User: Which surface does this 64-residue minibinder cover on its target, a DUF2782 domain-containing protein from Salinicola?

Target: MARWPRTTLLLTVLLIGGLSLPAFGQSAVQPRITSQQDDQRTIDEYRVNGKLYAIRIAPNDGKAYFLYDDNGDGDFKRIDAPSVPVPDWVQND

Starting binder: QKQNYPNYAQDSEAMDEFLRLVKELKRSSGEEAAKVMDQIMQLISPMSPRDRKFFLEIRREILQ

In silico complex, binder last:
């Protein structure tokens, strides 16, 4: 049997699956964050009530930024900030 | 040497134009949507395969 060295690199992206960041979120609503990793960057997708409202792009060799939809019409704008708020349109009562 | 644009994911003008086109695609139908799709493909066609894949993934997530 041929055998290769196993570089078992299971860097499973360990996701902060819902218990993580109590920090700056309003205490009312916490986003669901899904992370995926490219070869050059990490992409975090922010959802509340199943609605995508922000995407964080964190390049390995550059500054992170957000793509943010503040009114729910699919108009994502680039925001150079360390965080974005949960917008009202995903928080329908 | 090659061109000096190795990382379009950090090119804010490219990202801004891409996001505008995706917004237009989401609001479009029929022939209008096909034209916007062509504009998106023209924008990303000179990019590396890695950068094209990155932008197409963002488009997919925005459009669902």
């Amino acid at each position: 049997m041929a055998r290769w060295p196993r570089t078992t690199l299971l860097l499973t992206v360990l996701l902060i699956g819902g218990l993580s960041l109590p920090a700056f979120g309003q205490s009312a609503v916490q986003p669901r964050i899904t992370s995926q990793q490219d070869d050059q960057r990490t992409i975090d997708e922010y959802r509340v009530n199943g609605k995508l409202y922000a995407i964080r792009i964190a390049p390995n060799d550059g500054k992170a930024y957000f793509l943010y939809d503040d009114n729910g019409d699919g108009d994502f704008k680039r925001i150079d900030a360390p965080s974005v708020p949960v917008p009202d349109w995903v928080q329908n009562d | 040497q090659k061109q000096n644009y190795p990382n379009y994911a950090q090119d804010s003008e490219a990202m801004d134009e891409f996001l505008r086109l995706v917004k237009e695609l989401k609001r479009s139908s029929g022939e209008e949507a096909a034209k916007v799709m062509d504009q998106i493909m023209q924008l990303i066609s000179p990019m590396s395969p890695r950068d094209r894949k990155f932008f197409l993934e963002i488009r997919r997530e925005i459009l669902q």

Advisor: It lies across several strands and their adjoining loops, mainly using its first and third helices. All structures and binding effects here come from computed models of the complex rather than measurements. Each design alters the working design, meaning the best so far.

User: R50H with D51W: keep or toss, binding-wise?

Advisor: Toss; predicted binding worsens greatly. In the binder's third helix, R50 rests against target Q40, and D51 forms a salt bridge with target R41. Tryptophan cannot supply that charge pair, but the variant has no reliable pose, and neither substitution can be blamed alone.

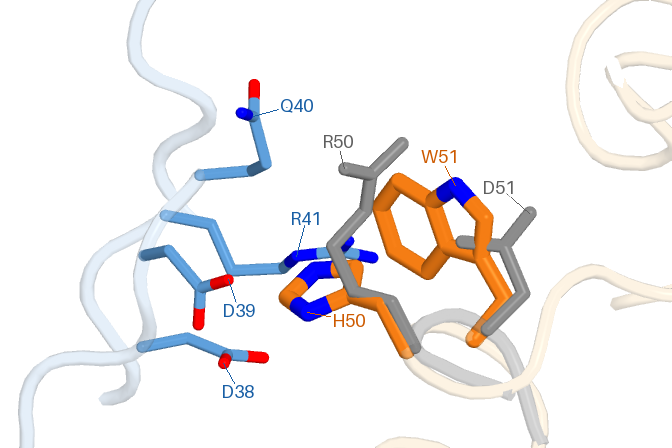
R50H and D51W overlaid on the earlier pose near target D39, Q40 and R41, with old side chains gray, new ones orange and target residues blue. The close-ups each come from a single predicted structure, whose polar contacts are dashed; the text follows the consensus of the predictions, so the two can differ.

User: I need a binder at least as good as the working design. Does A9E clear that bar?

Advisor: No, it is predicted to fall far short. Binder loop residue A9 makes a backbone hydrogen bond to target Y65. A larger, charged side chain may disturb that close approach, though the variant's placement is uncertain.

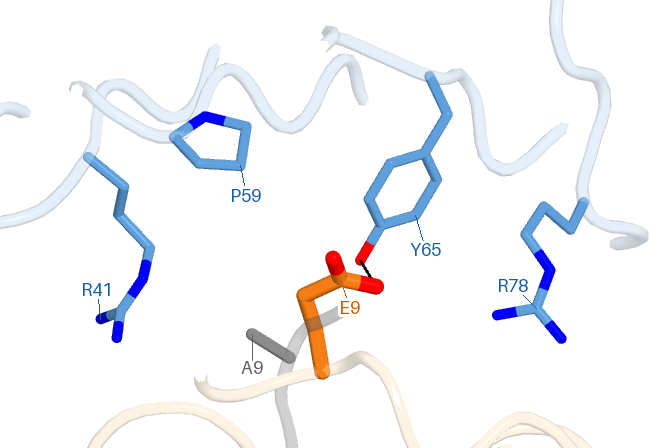
A9E with target R41, P59, Y65 and R78.

User: Tell me what N7K does to affinity for the target.

Advisor: It lowers predicted affinity. Binder N7 sits in a loop without lasting target contact, and the variant cannot be placed reliably, so the contacts offer no explanation.

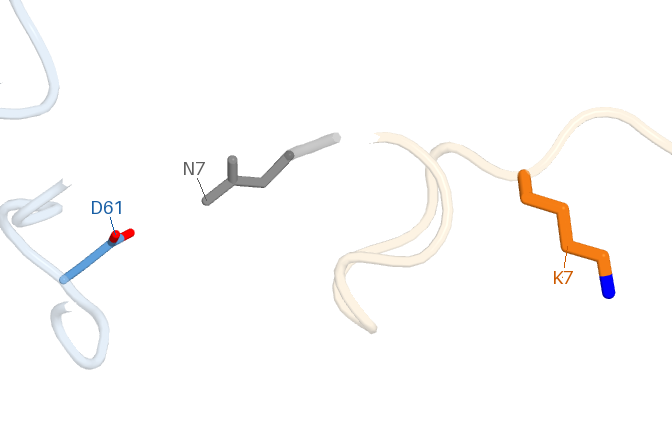
N7K overlaid on the earlier pose near target D61.

User: Is K26R tolerated without loss of affinity?

Advisor: Yes, and modelled affinity even improves, so K26R enters the working design. Both side chains reach from the first helix to target G74, while binder I58 gains contact with target I55. Arginine's broad, flat tip may fit better against the glycine-containing loop.

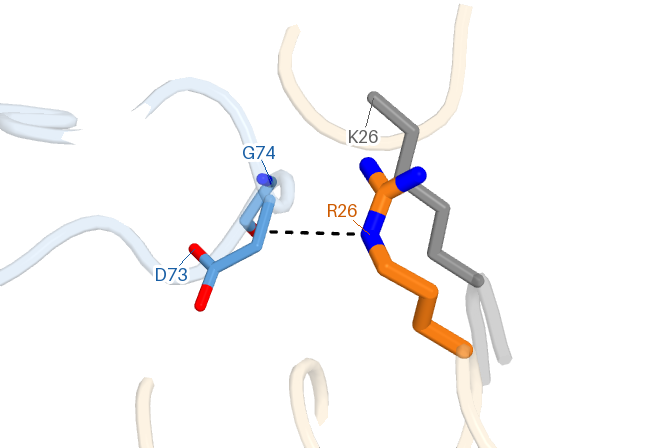
K26R beside target D73 and G74.

User: After E61R, does the binder hold the target more or less avidly?

Advisor: More avidly, the prediction suggests, and E61R is carried forward. In the third helix, binder E61 pairs with target R47 but lies near the negative E45. Arginine instead forms a salt bridge with target E45, hydrogen-bonds to Q36 and lies against I55. Turning repulsion into attraction probably helps.

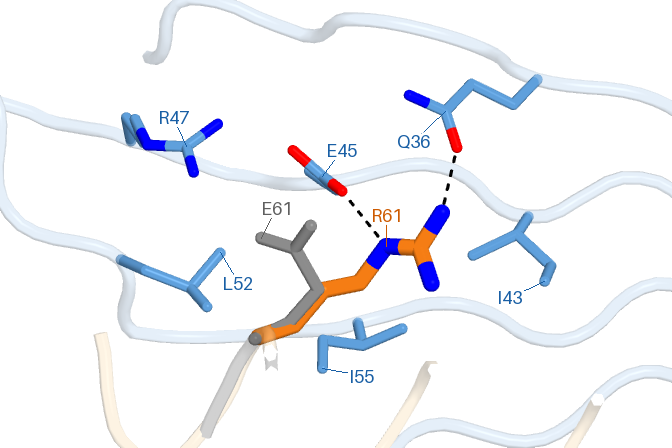
E61R among target Q36, E45, R47 and I55.

User: Would R50D be a step backward?

Advisor: No, in the models it is more like standing still, so R50 stays. Here binder R50 touches target D39 and Q40, forming a salt bridge with D39. Aspartate trades these for a hydrogen bond to Q40, and binder R26 gains one to the target's D73 backbone. The salt bridge seems dispensable.

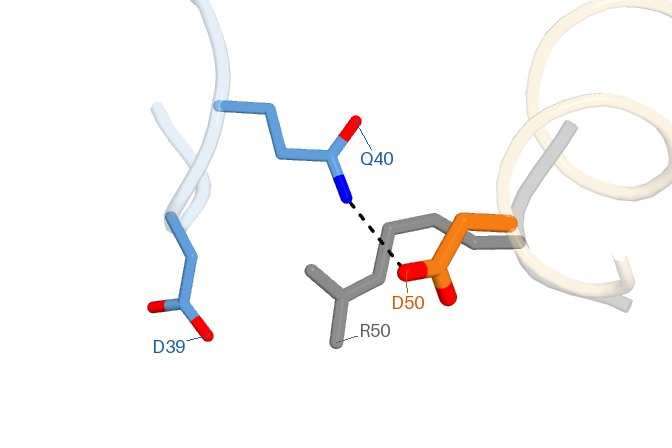
R50D beside target D39 and Q40.

User: K2P with S12P: keep or toss?

Advisor: Keep; predicted binding improves, and both join the working design. Binder loop position 2 has no lasting target contact either way. Position 12 meets target R78 before and after, and binder R61 adds contact with target I43. Proline may steady the start of the first helix, but the two substitutions' contributions cannot be separated.

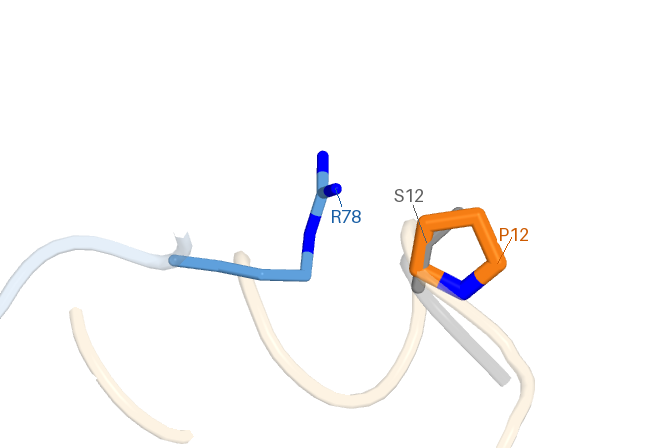
S12P beside target R78.

User: Is R26Y at least as good as the working design?

Advisor: Yes, it is predicted to roughly match it, and R26 stays. Arginine touches target G74 and hydrogen-bonds to its backbone. Tyrosine loses that bond but lies against both D73 and G74, while binder R50 gains a salt bridge with target D39. These changes may balance out.

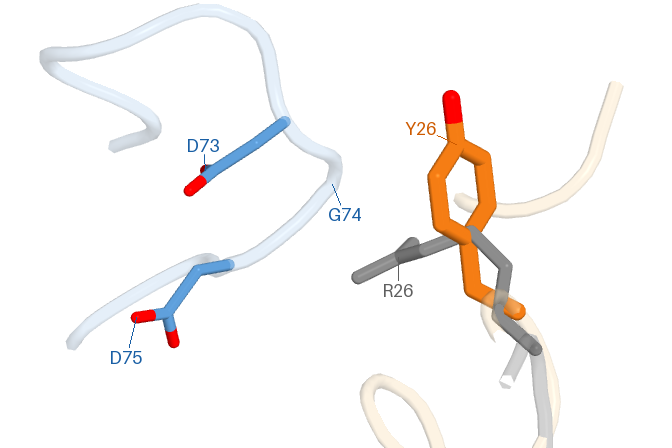
R26Y near target D73, G74 and D75.

User: Tell me what R26E with D51G does to affinity.

Advisor: Computed affinity drops sharply. The pose shifts, with binder position 26 leaving target G74 to pair with R41, and position 51 losing its faint touch on R41. The salt bridge from binder K23 to target D75 also disappears. Glutamate may suit that acidic loop poorly, and glycine may loosen the third helix.

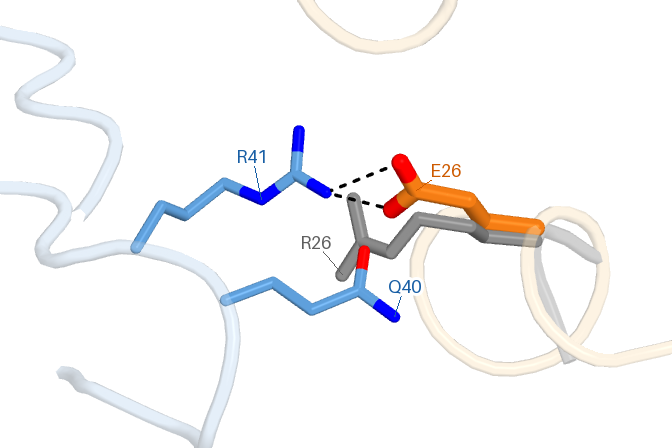
R26E near target Q40 and R41, with the old binder overlaid on the new pose.

User: Is A9M tolerated without loss of affinity?

Advisor: No, affinity is predicted to fall. Methionine keeps the backbone hydrogen bond to target Y65 and adds contact with R41, so the contacts don't explain the loss. Taken with A9E, it suggests this binder loop prefers a small residue.

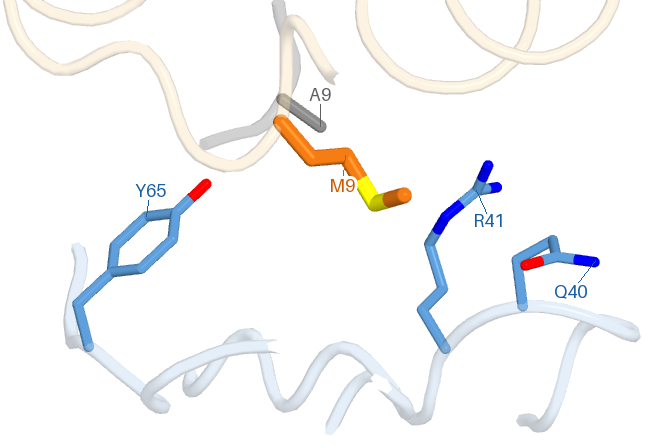
A9M with target Q40, R41 and Y65.

User: After F54R, is binding more or less avid?

Advisor: Far less avid, according to the prediction. From the third helix, binder F54 nestles against target R41, I43 and I57. Arginine would bring positive charge to two hydrophobic side chains and another arginine, a plausible reason why no dependable pose emerges.

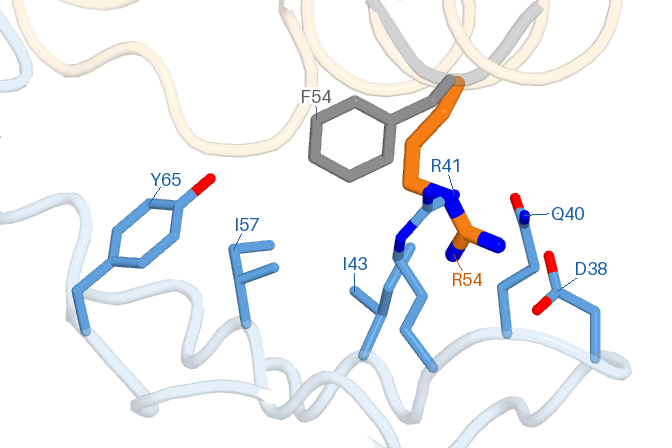
F54R overlaid on the earlier pose near target R41, I43 and I57.

User: Would F54I with R61D be a step backward?

Advisor: Yes, a large one in predicted binding. Binder I54 still reaches target R41 and I43 but misses I57. At binder position 61, aspartate loses target Q36, I43 and I55, and puts a like charge beside E45 in place of the salt bridge. Both substitutions could contribute.

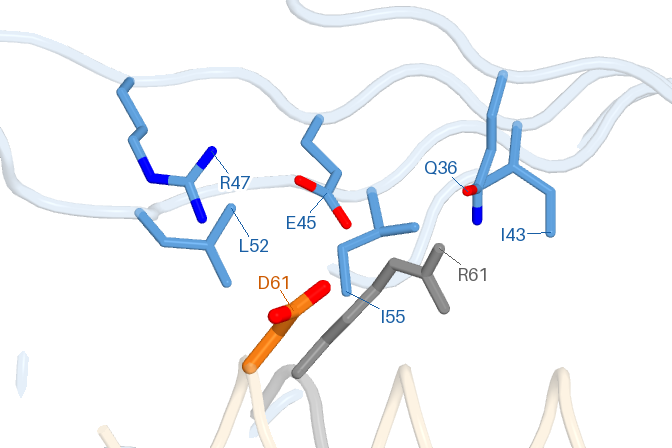
R61D among target Q36, I43, E45 and I55.

User: R50N with I58F: keep or toss?

Advisor: Toss; modelled binding is much weaker. Binder position 50 exchanges contact with target Q40 for a hydrogen bond to D39. In the same helix, F58 keeps isoleucine's contact with target L67 and adds I55. However, binder L19 loses target L67 and binder R61 loses target I43, so the ring may crowd the interface.

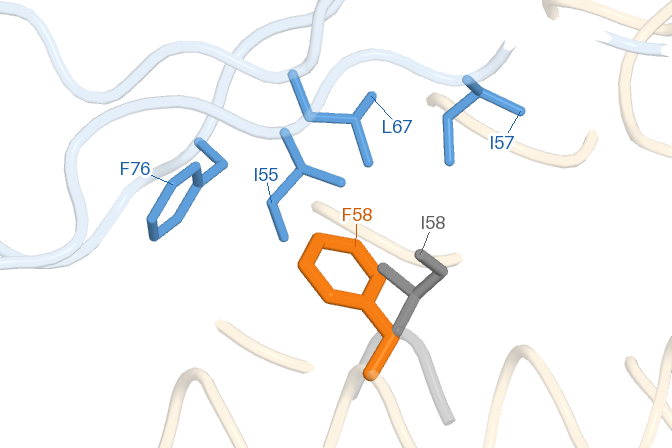
I58F among target I55, I57, L67 and F76.

User: I need to at least equal the working design. Does D16V manage that?

Advisor: No, its predicted binding falls far short. In the first helix, binder D16 forms a salt bridge with target R78. Valine makes no lasting contact, and binder M15 loses its hold on R78 too. The charge pair probably helps position that arginine.

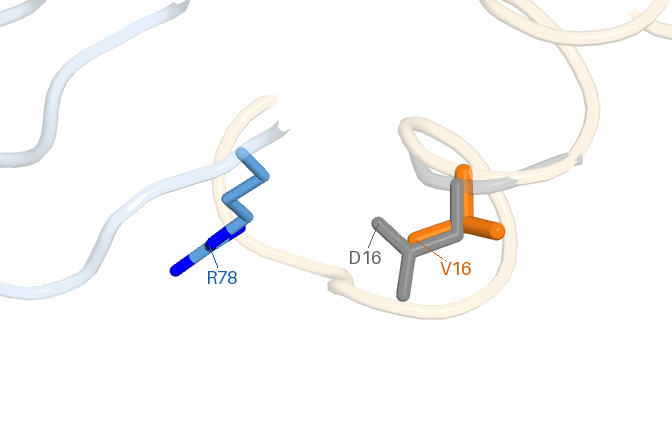
D16V beside target R78.

User: Tell me what A9I with L19S does to affinity.

Advisor: It greatly lowers expected affinity. Binder L19, in the first helix, sits against target L67, F76, K77 and R78, a patch that small, polar serine would probably fill poorly. Isoleucine also adds bulk where binder A9 bonds to target Y65. With no reliable pose, both explanations are tentative.

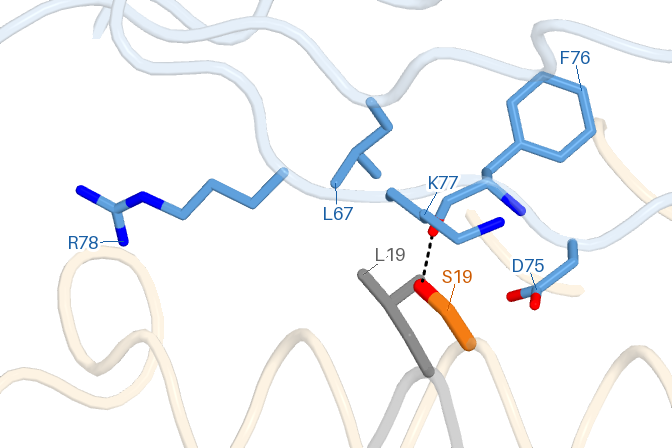
L19S with target L67, F76, K77 and R78.

User: Is F54L with I58W tolerated?

Advisor: No, the predicted loss of affinity is large. Leucine may cover target R41, I43 and I57 less fully than binder F54, while tryptophan may be too bulky where binder I58 meets target L67. The variant's placement is too uncertain to tell.

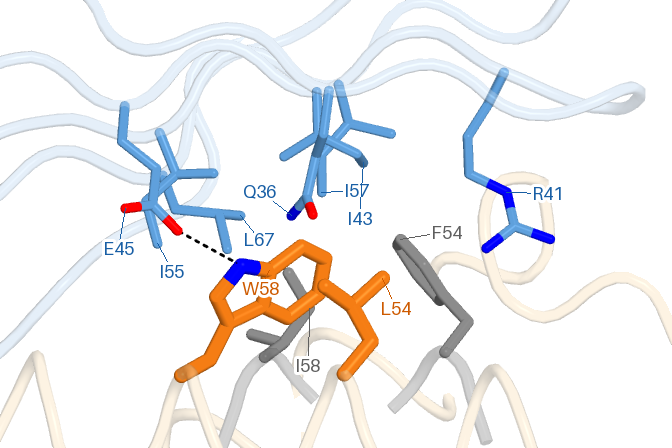
F54L and I58W with target R41, I43, I57 and L67.

User: After L19Y with R61E, does the binder hold on more or less avidly?

Advisor: Much less avidly in the models, and in a different pose. Binder position 19 leaves the target's L67 patch for Q36, I43 and E45. Binder position 61 leaves those residues for target I57 and Y65 and a salt bridge with R78. Repulsion from E45 and tyrosine's bulk may both disfavor the earlier arrangement.

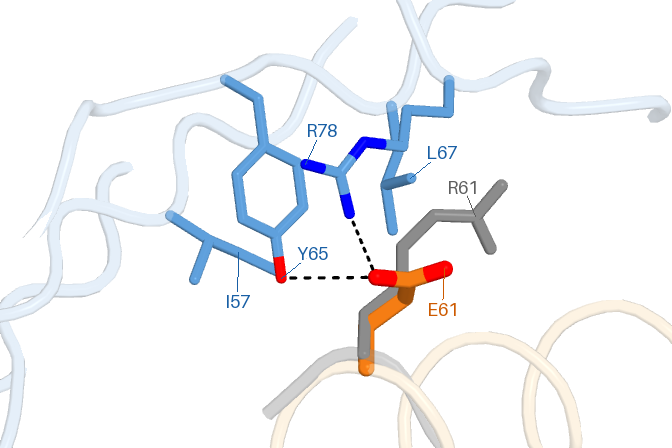
R61E near target I57, Y65 and R78, with the old binder overlaid on the new pose.

User: Which design is best overall?

Advisor: The one carrying K2P, S12P, K26R and E61R. It is predicted to bind far better than the start, with a confidently modelled interface.

Its sequence: QPQNYPNYAQDPEAMDEFLRLVKELRRSSGEEAAKVMDQIMQLISPMSPRDRKFFLEIRRRILQ

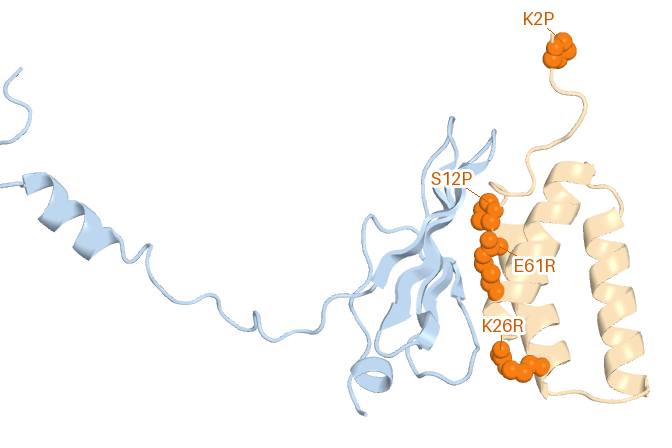
The final complex, with the target pale blue, the binder pale orange and side chains that differ from the start as orange spheres.

User: What does this target want from a binder?

Advisor: The predictions favor a hydrophobic center of well-fitted side chains: binder F54 on target I43 and I57, binder M15, L19 and I58 around target L67, and binder L19 and I62 on target F76.

Around it, they favor complementary charges, with binder D16 facing target R78, binder K23 facing target D75, and binder R61 facing target E45. Arginine or tyrosine suits binder position 26, against target G74. Alanine is preferred at binder position 9, by target Y65, while position 50 accepts either charge. Prolines at binder positions 2 and 12 are favored as a pair.

They argue against a charge replacing binder F54, larger residues at 9, lysine at 7, an acid at 61, or losing the acid at 16. Aromatic bulk at 58, an acid at 26 and replacements for L19 also look risky, though that evidence comes only from paired substitutions.